The target was a DUF58 domain-containing protein from Pseudomonadaceae.

Target sequence: MSPFPPERRADGRAYADLGRLLALEMPARRLGARITRLAAASLIGQHASTLRGRGLDFQELRHYRPGDDLRRLDSRASLRHGTPLVRSFSEERERPALIWVDQRMDMFFGSRRYLKSTLAVELGALLAWSALHGGDRVGGLVFGDRHEERLRPTRNPAGIRAFCAAMLRHNHALSADSAPANGARLNPLLETLLSGPERGGQLYLISDFSGCDEHTRDLLQQLRRRHRILALQVQDPLALQLHGDTPLSLSDGIDWLDLDLRRRTVRHPMQDYLRGRLDSVAEHLRLAQVPLLRLSTAEAPLDQLRRELLRPGVLA

Starting minibinder: MSRERRREILERLREGKPVSAEERVELVRDIIEELRERGEDPNEAQIIASNVRRFAMILREIEEAR

Predicted complex (target, then binder):
């Protein structure tokens, strides 16, 4: 068993470190129920009027208690059962958290503190531990260009440690010189989820969304009827701004990048393309009514998630 | 790879022209080996090579979108 070349090492930047993933359990305890609120608040903020005047696909009914908001009363269900019933969000149910972590080659890039692939693994670990300690069963999927591994929903911490190990293996298998692969893996995986037996849960999609297209949008529209979905788009600051005289990782003497970024006829089309890809993903997700969080490779995943939880409207 | 082939591939990239997936892999492997011979940190070599791979792929994708 020799899963990696001897010259590779887990540094928490290029390649994830198992000890670090396991150590994220402690800080993840404080994120527990608040992460679930982030996903719900993001959806509610986009469609707050819908919640007040119409049912959601994942509503549950419970008996009325003094102090409940009477606008949540379900008159038809109450009449059928002969008792007052109110609608509530399925956040009170022990639905599985499904954590999908992209480890395709497009994720193997980063100009700052983390490669997208490593940041995604750390986010996956944080969400897995957070959901576990929030009382959810936790399942997941880590996928690369050719292979995937699945965690069946569990409340067992040993299962989360096994998922961290699986993410680590996929992360450590990434190499810049890998043979070209067909990168169209996102849509088939979403199709499998849609056609499978899982009826509902909280889906966290951690990816740069490479290959996201109109079909992806349609699949997400169908999936959101059964699942709450939060998209976590991992991005690198290079996608937002290119500098003509400071290639990001090649100050060590690789002539290609120094010359490539000096010309505006090269730099500007690349910058426009990168920005267009980000905007295209956001538009597809918006049309599918899937909340989107953008997370940067320039910052620690915990700091970013905490900041998103403090945004106005999330905790209120 | 030969120095001449490397120079040819690099010149096309400098002009903002795409290269084939095979040429990209050849170049990236050559860069990794050179950095290894220089004694660079293997993880840093991967980061550098991944940046070259990424820019080459973007140029190809831009050309394909035209």
């Amino acid at each position: 068993m020799s899963p990696f070349p001897p010259e590779r090492r887990a540094d928490g930047r290029a390649y994830a470190d198992l000890g670090r993933l396991l150590a994220l359990e402690m800080p993840a305890r404080r994120l527990g129920a608040r992460i679930t609120r982030l996903a719900a608040a993001s959806l509610i903020g986009q469609h707050a009027s819908t919640l007040r005047g119409r049912g959601l696909d994942f509503q549950e009914l419970r008996h009325y208690r003094p102090g409940d908001d009477l606008r949540r009363l379900d008159s038809r269900a109450s009449l059928r059962h002969g008792t007052p019933l109110v609608r509530s969000f399925s956040e009170e149910r022990e639905r599985p958290a499904l954590i999908w972590v992209d480890q395709r080659m497009d994720m193997f890039f980063g100009s700052r503190r983390y490669l997208k692939s490593t940041l995604a693994v750390e986010l996956g670990a944080l969400l897995a531990w957070s959901a576990l300690h929030g009382g959810d069963r936790v399942g997941g999927l880590v996928f690369g260009d050719r292979h995937e591994e699945r965690l069946r929903p569990t409340r067992n911490p040993a299962g989360i440690r096994a998922f961290c190990a699986a993410m680590l293996r996929h992360n450590h298998a990434l190499s810049a010189d890998s043979a070209p692969a067909n990168g169209a893996r996102l849509n088939p995986l979403l199709e499998t989820l849609l056609s499978g037996p899982e009826r509902g849960g909280q889906l966290y999609l951690i990816s740069d969304f490479s290959g996201c297209d109109e079909h992806t949008r349609d699949l997400l529209q169908q999936l959101r009827r059964r699942h709450r979905i939060l998209a976590l788009q991992v991005q690198d600051p290079l996608a937002l701004q290119l500098h003509g005289d400071t290639p990001l990782s090649l100050s060590d003497g690789i002539d290609w990048l120094d010359l490539d970024l000096r010309r505006r006829t090269v730099r500007h089309p690349m910058q426009d393309y990168l920005r267009g890809r980000l905007d295209s993903v956001a538009e597809h997700l918006r049309l599918a009514q899937v909340p989107l969080l953008r997370l940067s490779t320039a910052e620690a995943p915990l700091d970013q998630l905490r900041r998103e939880l403090l945004r106005p409207g999330v905790l209120a | 790879m030969s120095r001449e082939r490397r120079r040819e591939i690099l010149e096309r990239l400098r002009e903002g022209k795409p290269v084939s997936a095979e040429e990209r892999v050849e170049l990236v492997r050559d860069i990794i080996e050179e950095l290894r011979e220089r004694g660079e940190d293997p993880n840093e070599a991967q980061i550098i090579a991944s940046n070259v791979r990424r820019f080459a792929m973007i140029l190809r994708e831009i050309e394909e979108a035209r």

All structures and binding effects here were computed, so experiments might show something different.

## Step 1: Positions 32, 42 and 59

Per the model, binding after the binder mutations Ile32Glu, Pro42Phe and Leu59Met moved sharply downward. The original residues had rested against target Asp177, Glu7 and Met270, respectively. The variant could not be placed reliably, so repulsion between its Glu32 and target Asp177 was only a possible cause. The starting design remained the current lead.

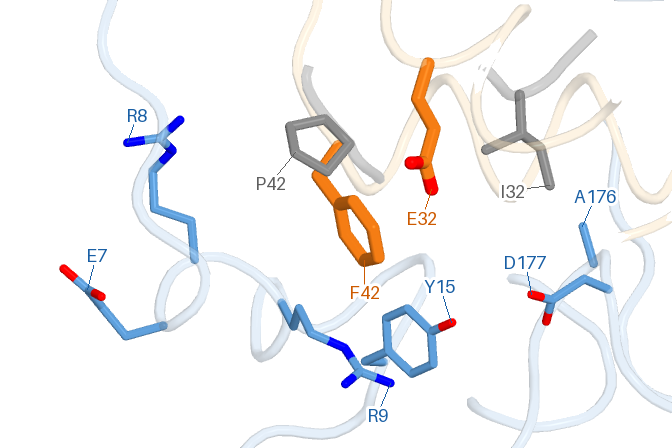
Pro42Phe and Ile32Glu near target Glu7 and Asp177, with old side chains gray, new ones orange and target residues blue. These views use one predicted model apiece and draw its polar contacts as dashes; only those that persist from model to model count as bonds in the text.

## Step 2: Positions 29, 31 and 53

Arg29Lys, Ile31Ser and Arg53Gln were worth a look because they greatly impaired predicted binding. Binder Arg29 and Arg53 had hydrogen-bonded to the backbone of target Asp177 and Met105, respectively. Their shorter replacements made neither bond, and the binder shifted, with its Ser31 meeting target Ile254. The lost bonds may have helped hold it in position.

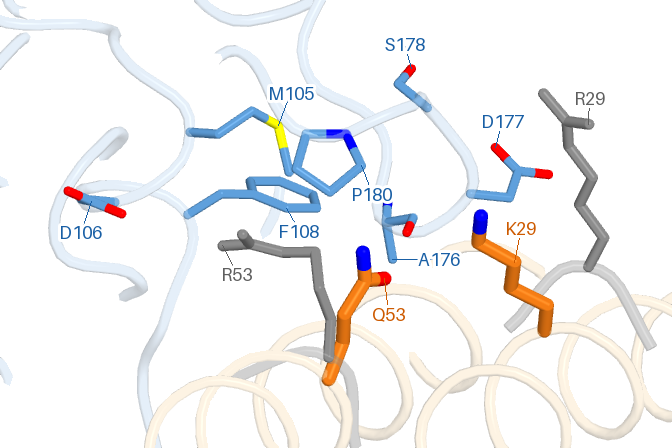
Arg53Gln and Arg29Lys near target Met105, Ala176 and Asp177.

## Step 3: Positions 46, 48 and 50

Evaluated with Gln46Glu, Ile48Leu and Ser50Ala, the binder was predicted to bind far more weakly than the current lead. Its Glu46 kept a hydrogen bond to the backbone of target Ala176, but lost glutamine's bond to Ser175 and its packing against Tyr15 and Phe108. The binder moved, leaving its Leu48 without a lasting partner and its Ala50 still on target Phe108. Placing a charge in the snug site around position 46 was a plausible cost.

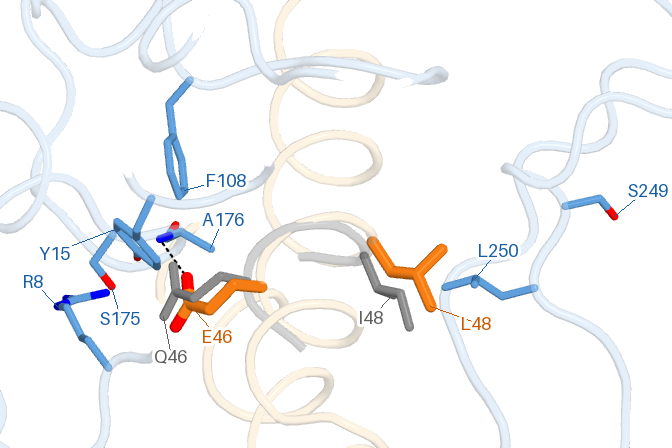
Gln46Glu and Ile48Leu near target Tyr15, Phe108, Ser175 and Leu250.

## Step 4: Positions 40, 51 and 54

Glu40Val, Asn51Tyr and Arg54Phe strengthened predicted binding, and this variant became the current lead. Both new rings kept contact with target Phe109, while binder Tyr51 also reached target Ser111 and Leu248, and binder Phe54 reached target Ala239 and Leu274. The mutations also removed a positive charge near target Lys116 and Arg277 and a negative one near Asp252. Better nonpolar packing and less repulsion could both have contributed.

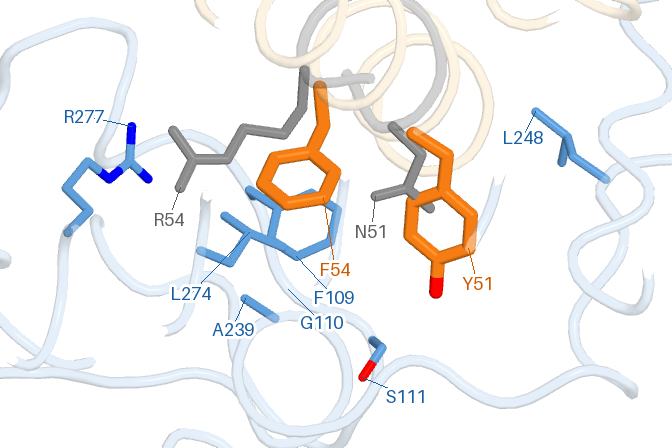
Asn51Tyr and Arg54Phe near target Phe109, Ala239, Leu248 and Leu274.

## Step 5: Positions 32, 51 and 58

For Ile32Leu, Tyr51Phe and Ile58Val, the computed verdict was essentially unchanged binding, so they were not kept. Binder Leu32 still met target Asp177, Phe51 added target Gly110 and Leu238, and the smaller Val58 lost target Leu274. The tyrosine hydroxyl appeared dispensable, although gains and losses might have cancelled.

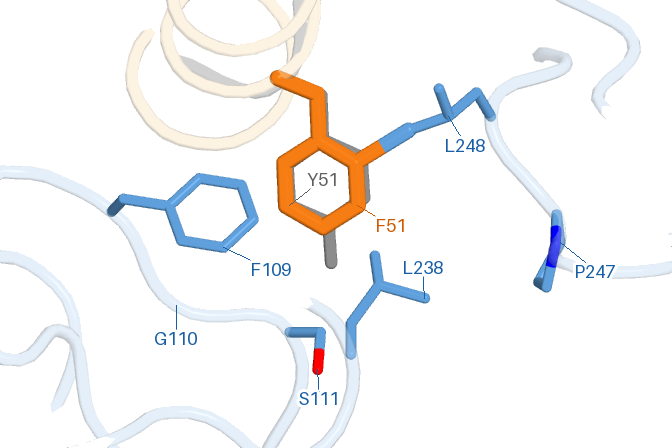
Tyr51Phe near target Phe109, Leu238 and Leu248.

## Step 6: Positions 52, 55 and 66

In the model, binding after Val52Leu, Phe55Tyr and Arg66Glu moved neither clearly up nor down, and the current lead stood. Binder Tyr55 retained phenylalanine's contacts with target Leu259, Leu261 and Met270 and added Val266, suggesting that either ring suited this nonpolar patch. Binder position 52 still only grazed the target, and position 66 stayed free.

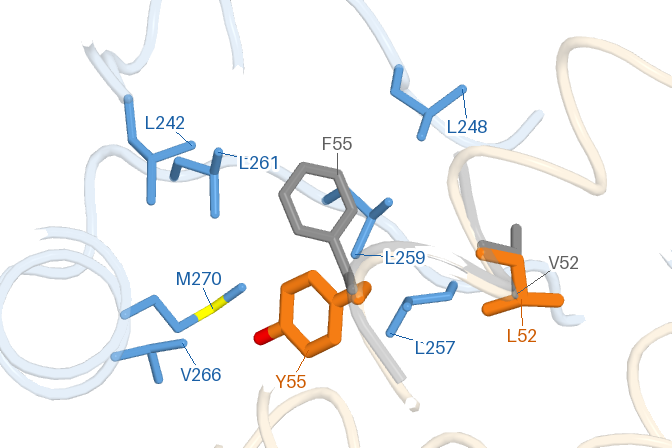
Phe55Tyr and Val52Leu near target Leu257, Leu259, Val266 and Met270.

## Step 7: Positions 7, 31 and 54

Arg7Glu, Ile31Ser and Phe54Leu deserved attention because they impaired modelled binding. Binder Leu54 kept target Phe109 but no longer reached Ala239 or Leu274. Binder position 7 had no stable partner before or after, and Ser31 still touched target Trp256. Losing the ring was a likely cause, though serine also offered less nonpolar surface than isoleucine.

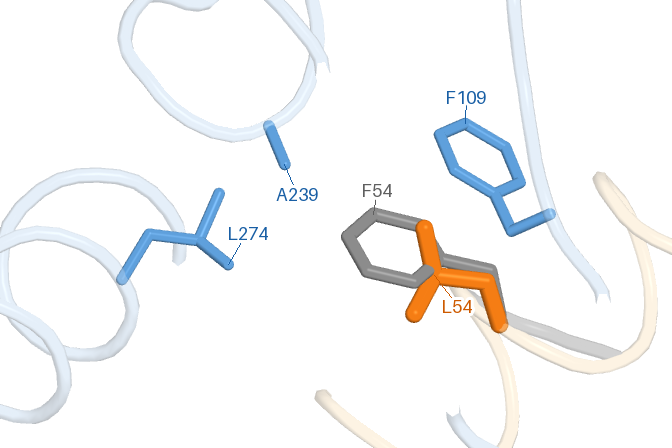
Phe54Leu near target Phe109, Ala239 and Leu274.

## Step 8: Positions 41, 44 and 52

With Asp41Glu, Glu44Arg and Val52Asn, the binder was expected to bind much more weakly than the current lead. Its Asp41 and Glu44 had formed salt bridges with target Arg9 and Arg13, and its Val52 had brushed target Leu257. Disturbing those charge pairs may have hurt, but no trustworthy arrangement of the complex emerged to show the cause.

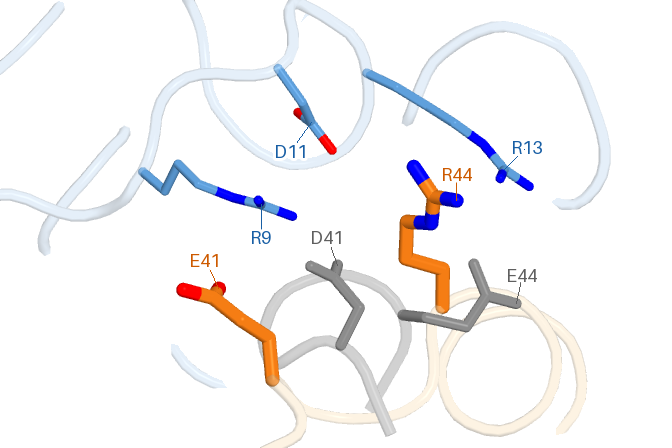
Glu44Arg and Asp41Glu, overlaid on the earlier design's pose, near target Arg9, Asp11 and Arg13.

## Step 9: Positions 10, 35 and 50

Leu10Val, Leu35His and Ser50Tyr severely weakened predicted binding. Binder Ser50 had touched target Phe108, whereas tyrosine also reached Phe109, Leu115 and the Gly110 backbone. However, binder Gln46 and Ile47 lost target Tyr15 and Arg13, respectively, suggesting that the ring crowded its neighbors. Binder Val10 also lost target Asp255, and His35 lost target Trp256, so the blame could not be apportioned.

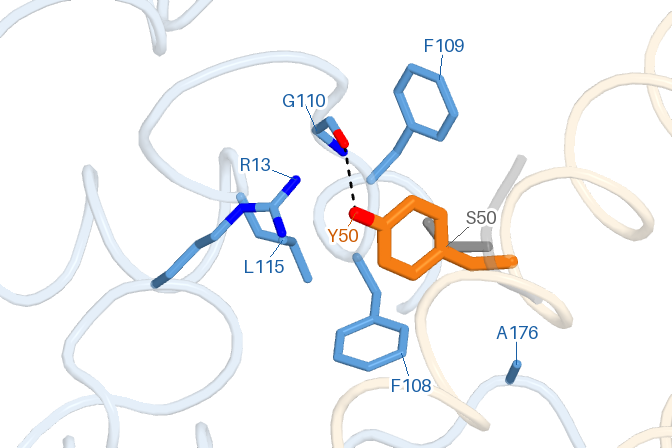
Ser50Tyr near target Phe108, Phe109, Gly110 and Leu115.

## Step 10: Positions 24, 50 and 61

For Arg24Met, Ser50Ala and Glu61Arg, the prediction was improved binding, and all three joined the current lead. Binder Met24 settled against target Pro180, which arginine had only skimmed, and Ala50 stayed on target Phe108. Binder position 61 still lay against target Tyr273, though without its hydrogen bond, and traded a salt bridge with target Arg277 for one with Asp106. The added packing and new charge pair were plausible contributors.

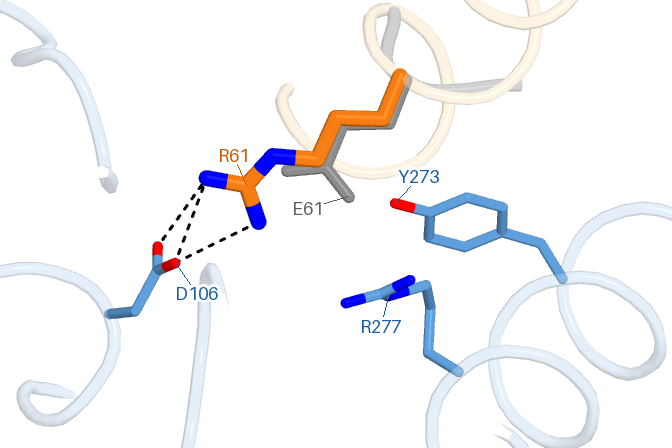
Glu61Arg near target Asp106, Tyr273 and Arg277.

## Step 11: Positions 6, 15 and 48

According to the model, binding after Arg6Lys, Glu15Gln and Ile48Leu stayed about level, and the current lead was retained. Binder Lys6 kept target Trp256 and position 15 remained peripheral, while Leu48 gained packing against target Leu248 and Leu250 without evident benefit. Ile48Leu and Ser50Ala had now each been tolerated, which pointed to Gln46Glu in step 3, although the surrounding sequences differed.

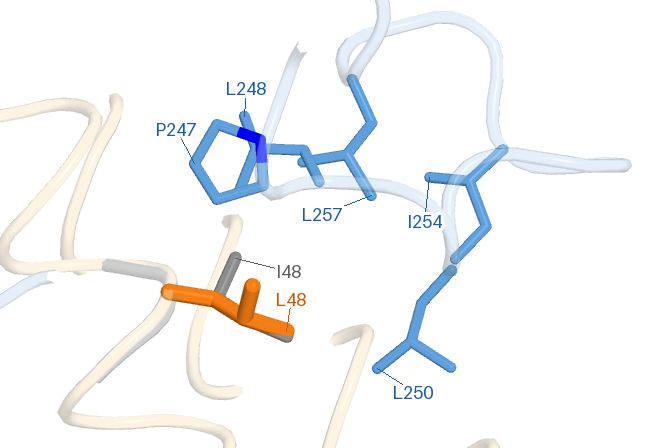
Ile48Leu near target Leu248, Leu250 and Leu257.

## Step 12: Positions 43, 51 and 55

Asn43Gly, Tyr51Arg and Phe55Val were of interest because they hardly moved predicted binding, and they were not adopted. Binder Gly43 gave up hydrogen bonds to target Arg9 and Asp11, while Val55 kept target Leu259 and Met270 but lost Leu261 and Val266. Binder Arg51 stayed on target Phe109 and bonded to the backbone of Gly110 and Ser111, perhaps offsetting those losses despite the like charge of target Arg13 nearby.

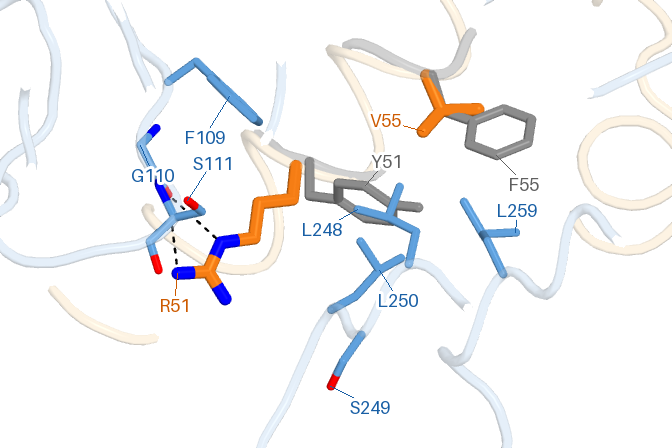
Tyr51Arg and Phe55Val near target Phe109, Gly110, Ser111 and Leu259.

## Step 13: Positions 28, 35 and 44

Evaluated with Val28Ile, Leu35Met and Glu44Lys, the binder was predicted to bind about as strongly as the current lead, which it did not replace. Its Ile28 kept target Ala176 and Asp177, and its Met35 kept target Ile254 but lost Leu257. Binder Lys44 paired with target Asp252 instead of Arg13, which may have made the charge reversal tolerable. Positive charge here was therefore unlikely to explain step 8 alone.

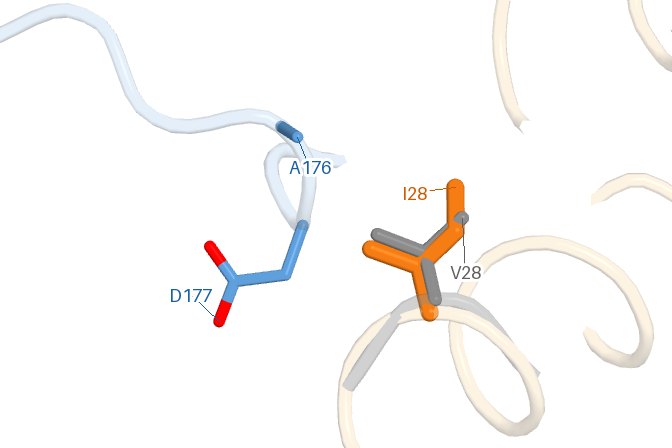
Val28Ile near target Ala176 and Asp177.

## Step 14: Positions 43, 47 and 55

Asn43Ala, Ile47Gln and Phe55Glu weakened computed binding. Binder Ala43 lost asparagine's hydrogen bonds, and Gln47 exchanged packing against target Arg13 and Ala14 for bonds to the Gly110 and Arg112 backbone. Binder Glu55 retained only target Met270, and the salt bridges to target Arg9 and Arg13 disappeared. Since step 12 had tolerated smaller residues at 43 and 55, polarity at 47 or charge at 55 seemed the likelier cause.

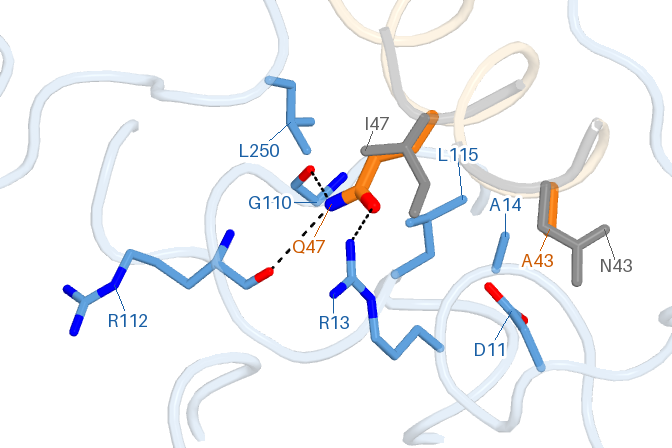
Ile47Gln and Asn43Ala near target Asp11, Arg13, Ala14 and Leu115.

## Step 15: Positions 35, 61 and 62

For Leu35Ile, Arg61Met and Ile62Thr, the model's call was weaker binding than the current lead. Binder Met61 stayed against target Tyr273 but could not form the salt bridge to Asp106. The smaller, polar Thr62 kept target Pro269 but lost Met270 and Tyr273, while binder Ile35 swapped target Leu257 for Trp256. A looser hold by the end of the third helix was a reasonable explanation.

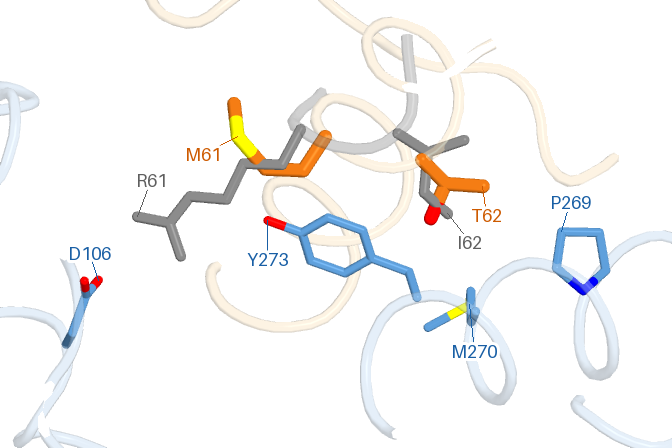
Ile62Thr and Arg61Met near target Asp106, Pro269, Met270 and Tyr273.

## The design and its interface

The best design by prediction came from step 10 and carried Arg24Met, Glu40Val, Ser50Ala, Asn51Tyr, Arg54Phe and Glu61Arg.

Final sequence: MSRERRREILERLREGKPVSAEEMVELVRDIIEELRERGVDPNEAQIIAAYVRFFAMILRRIEEAR

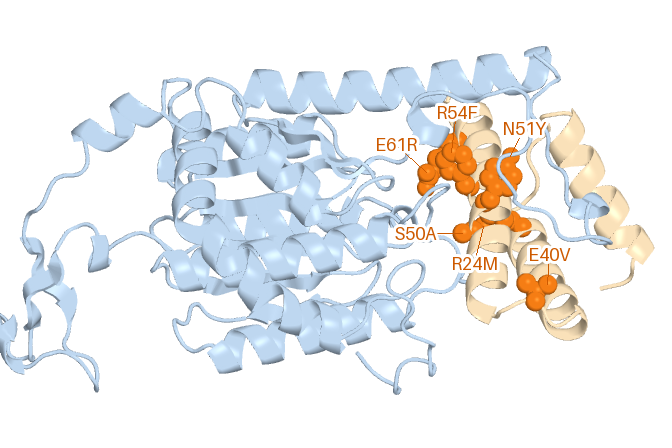
The final complex, with the target pale blue, the binder pale orange and side chains that differ from the start as orange spheres.

The predictions favored a largely nonpolar face on the binder's third helix. Phe54 fitted among target Phe109, Ala239 and Leu274, while binder Phe55, Ile58, Leu59 and Ile62 gathered around target Met270. Aromatic rings suited binder positions 51 and 55, although Arg51 and Val55 were tolerated together. Near target Phe108 and Leu115, the preferred binder residues were a neutral, hydrogen-bonding Gln46, a nonpolar Ile47 and a small residue at 50.

Around this core, the favored design paired its Asp41, Glu44 and Arg61 with target Arg9, Arg13 and Asp106. Its Met24, Arg29 and Arg53 engaged the target loop from Ala176 to Pro180, and its Ile31 and Leu35 covered the patch around target Leu257.

The predictions argued against glutamate at binder positions 32, 46 or 55, bulk at 50, losing the ring at 54, replacing the arginines at 29, 53 or 61, and polar residues at 31, 35, 47 or 62. Each caution was an inference from mutations tested in groups.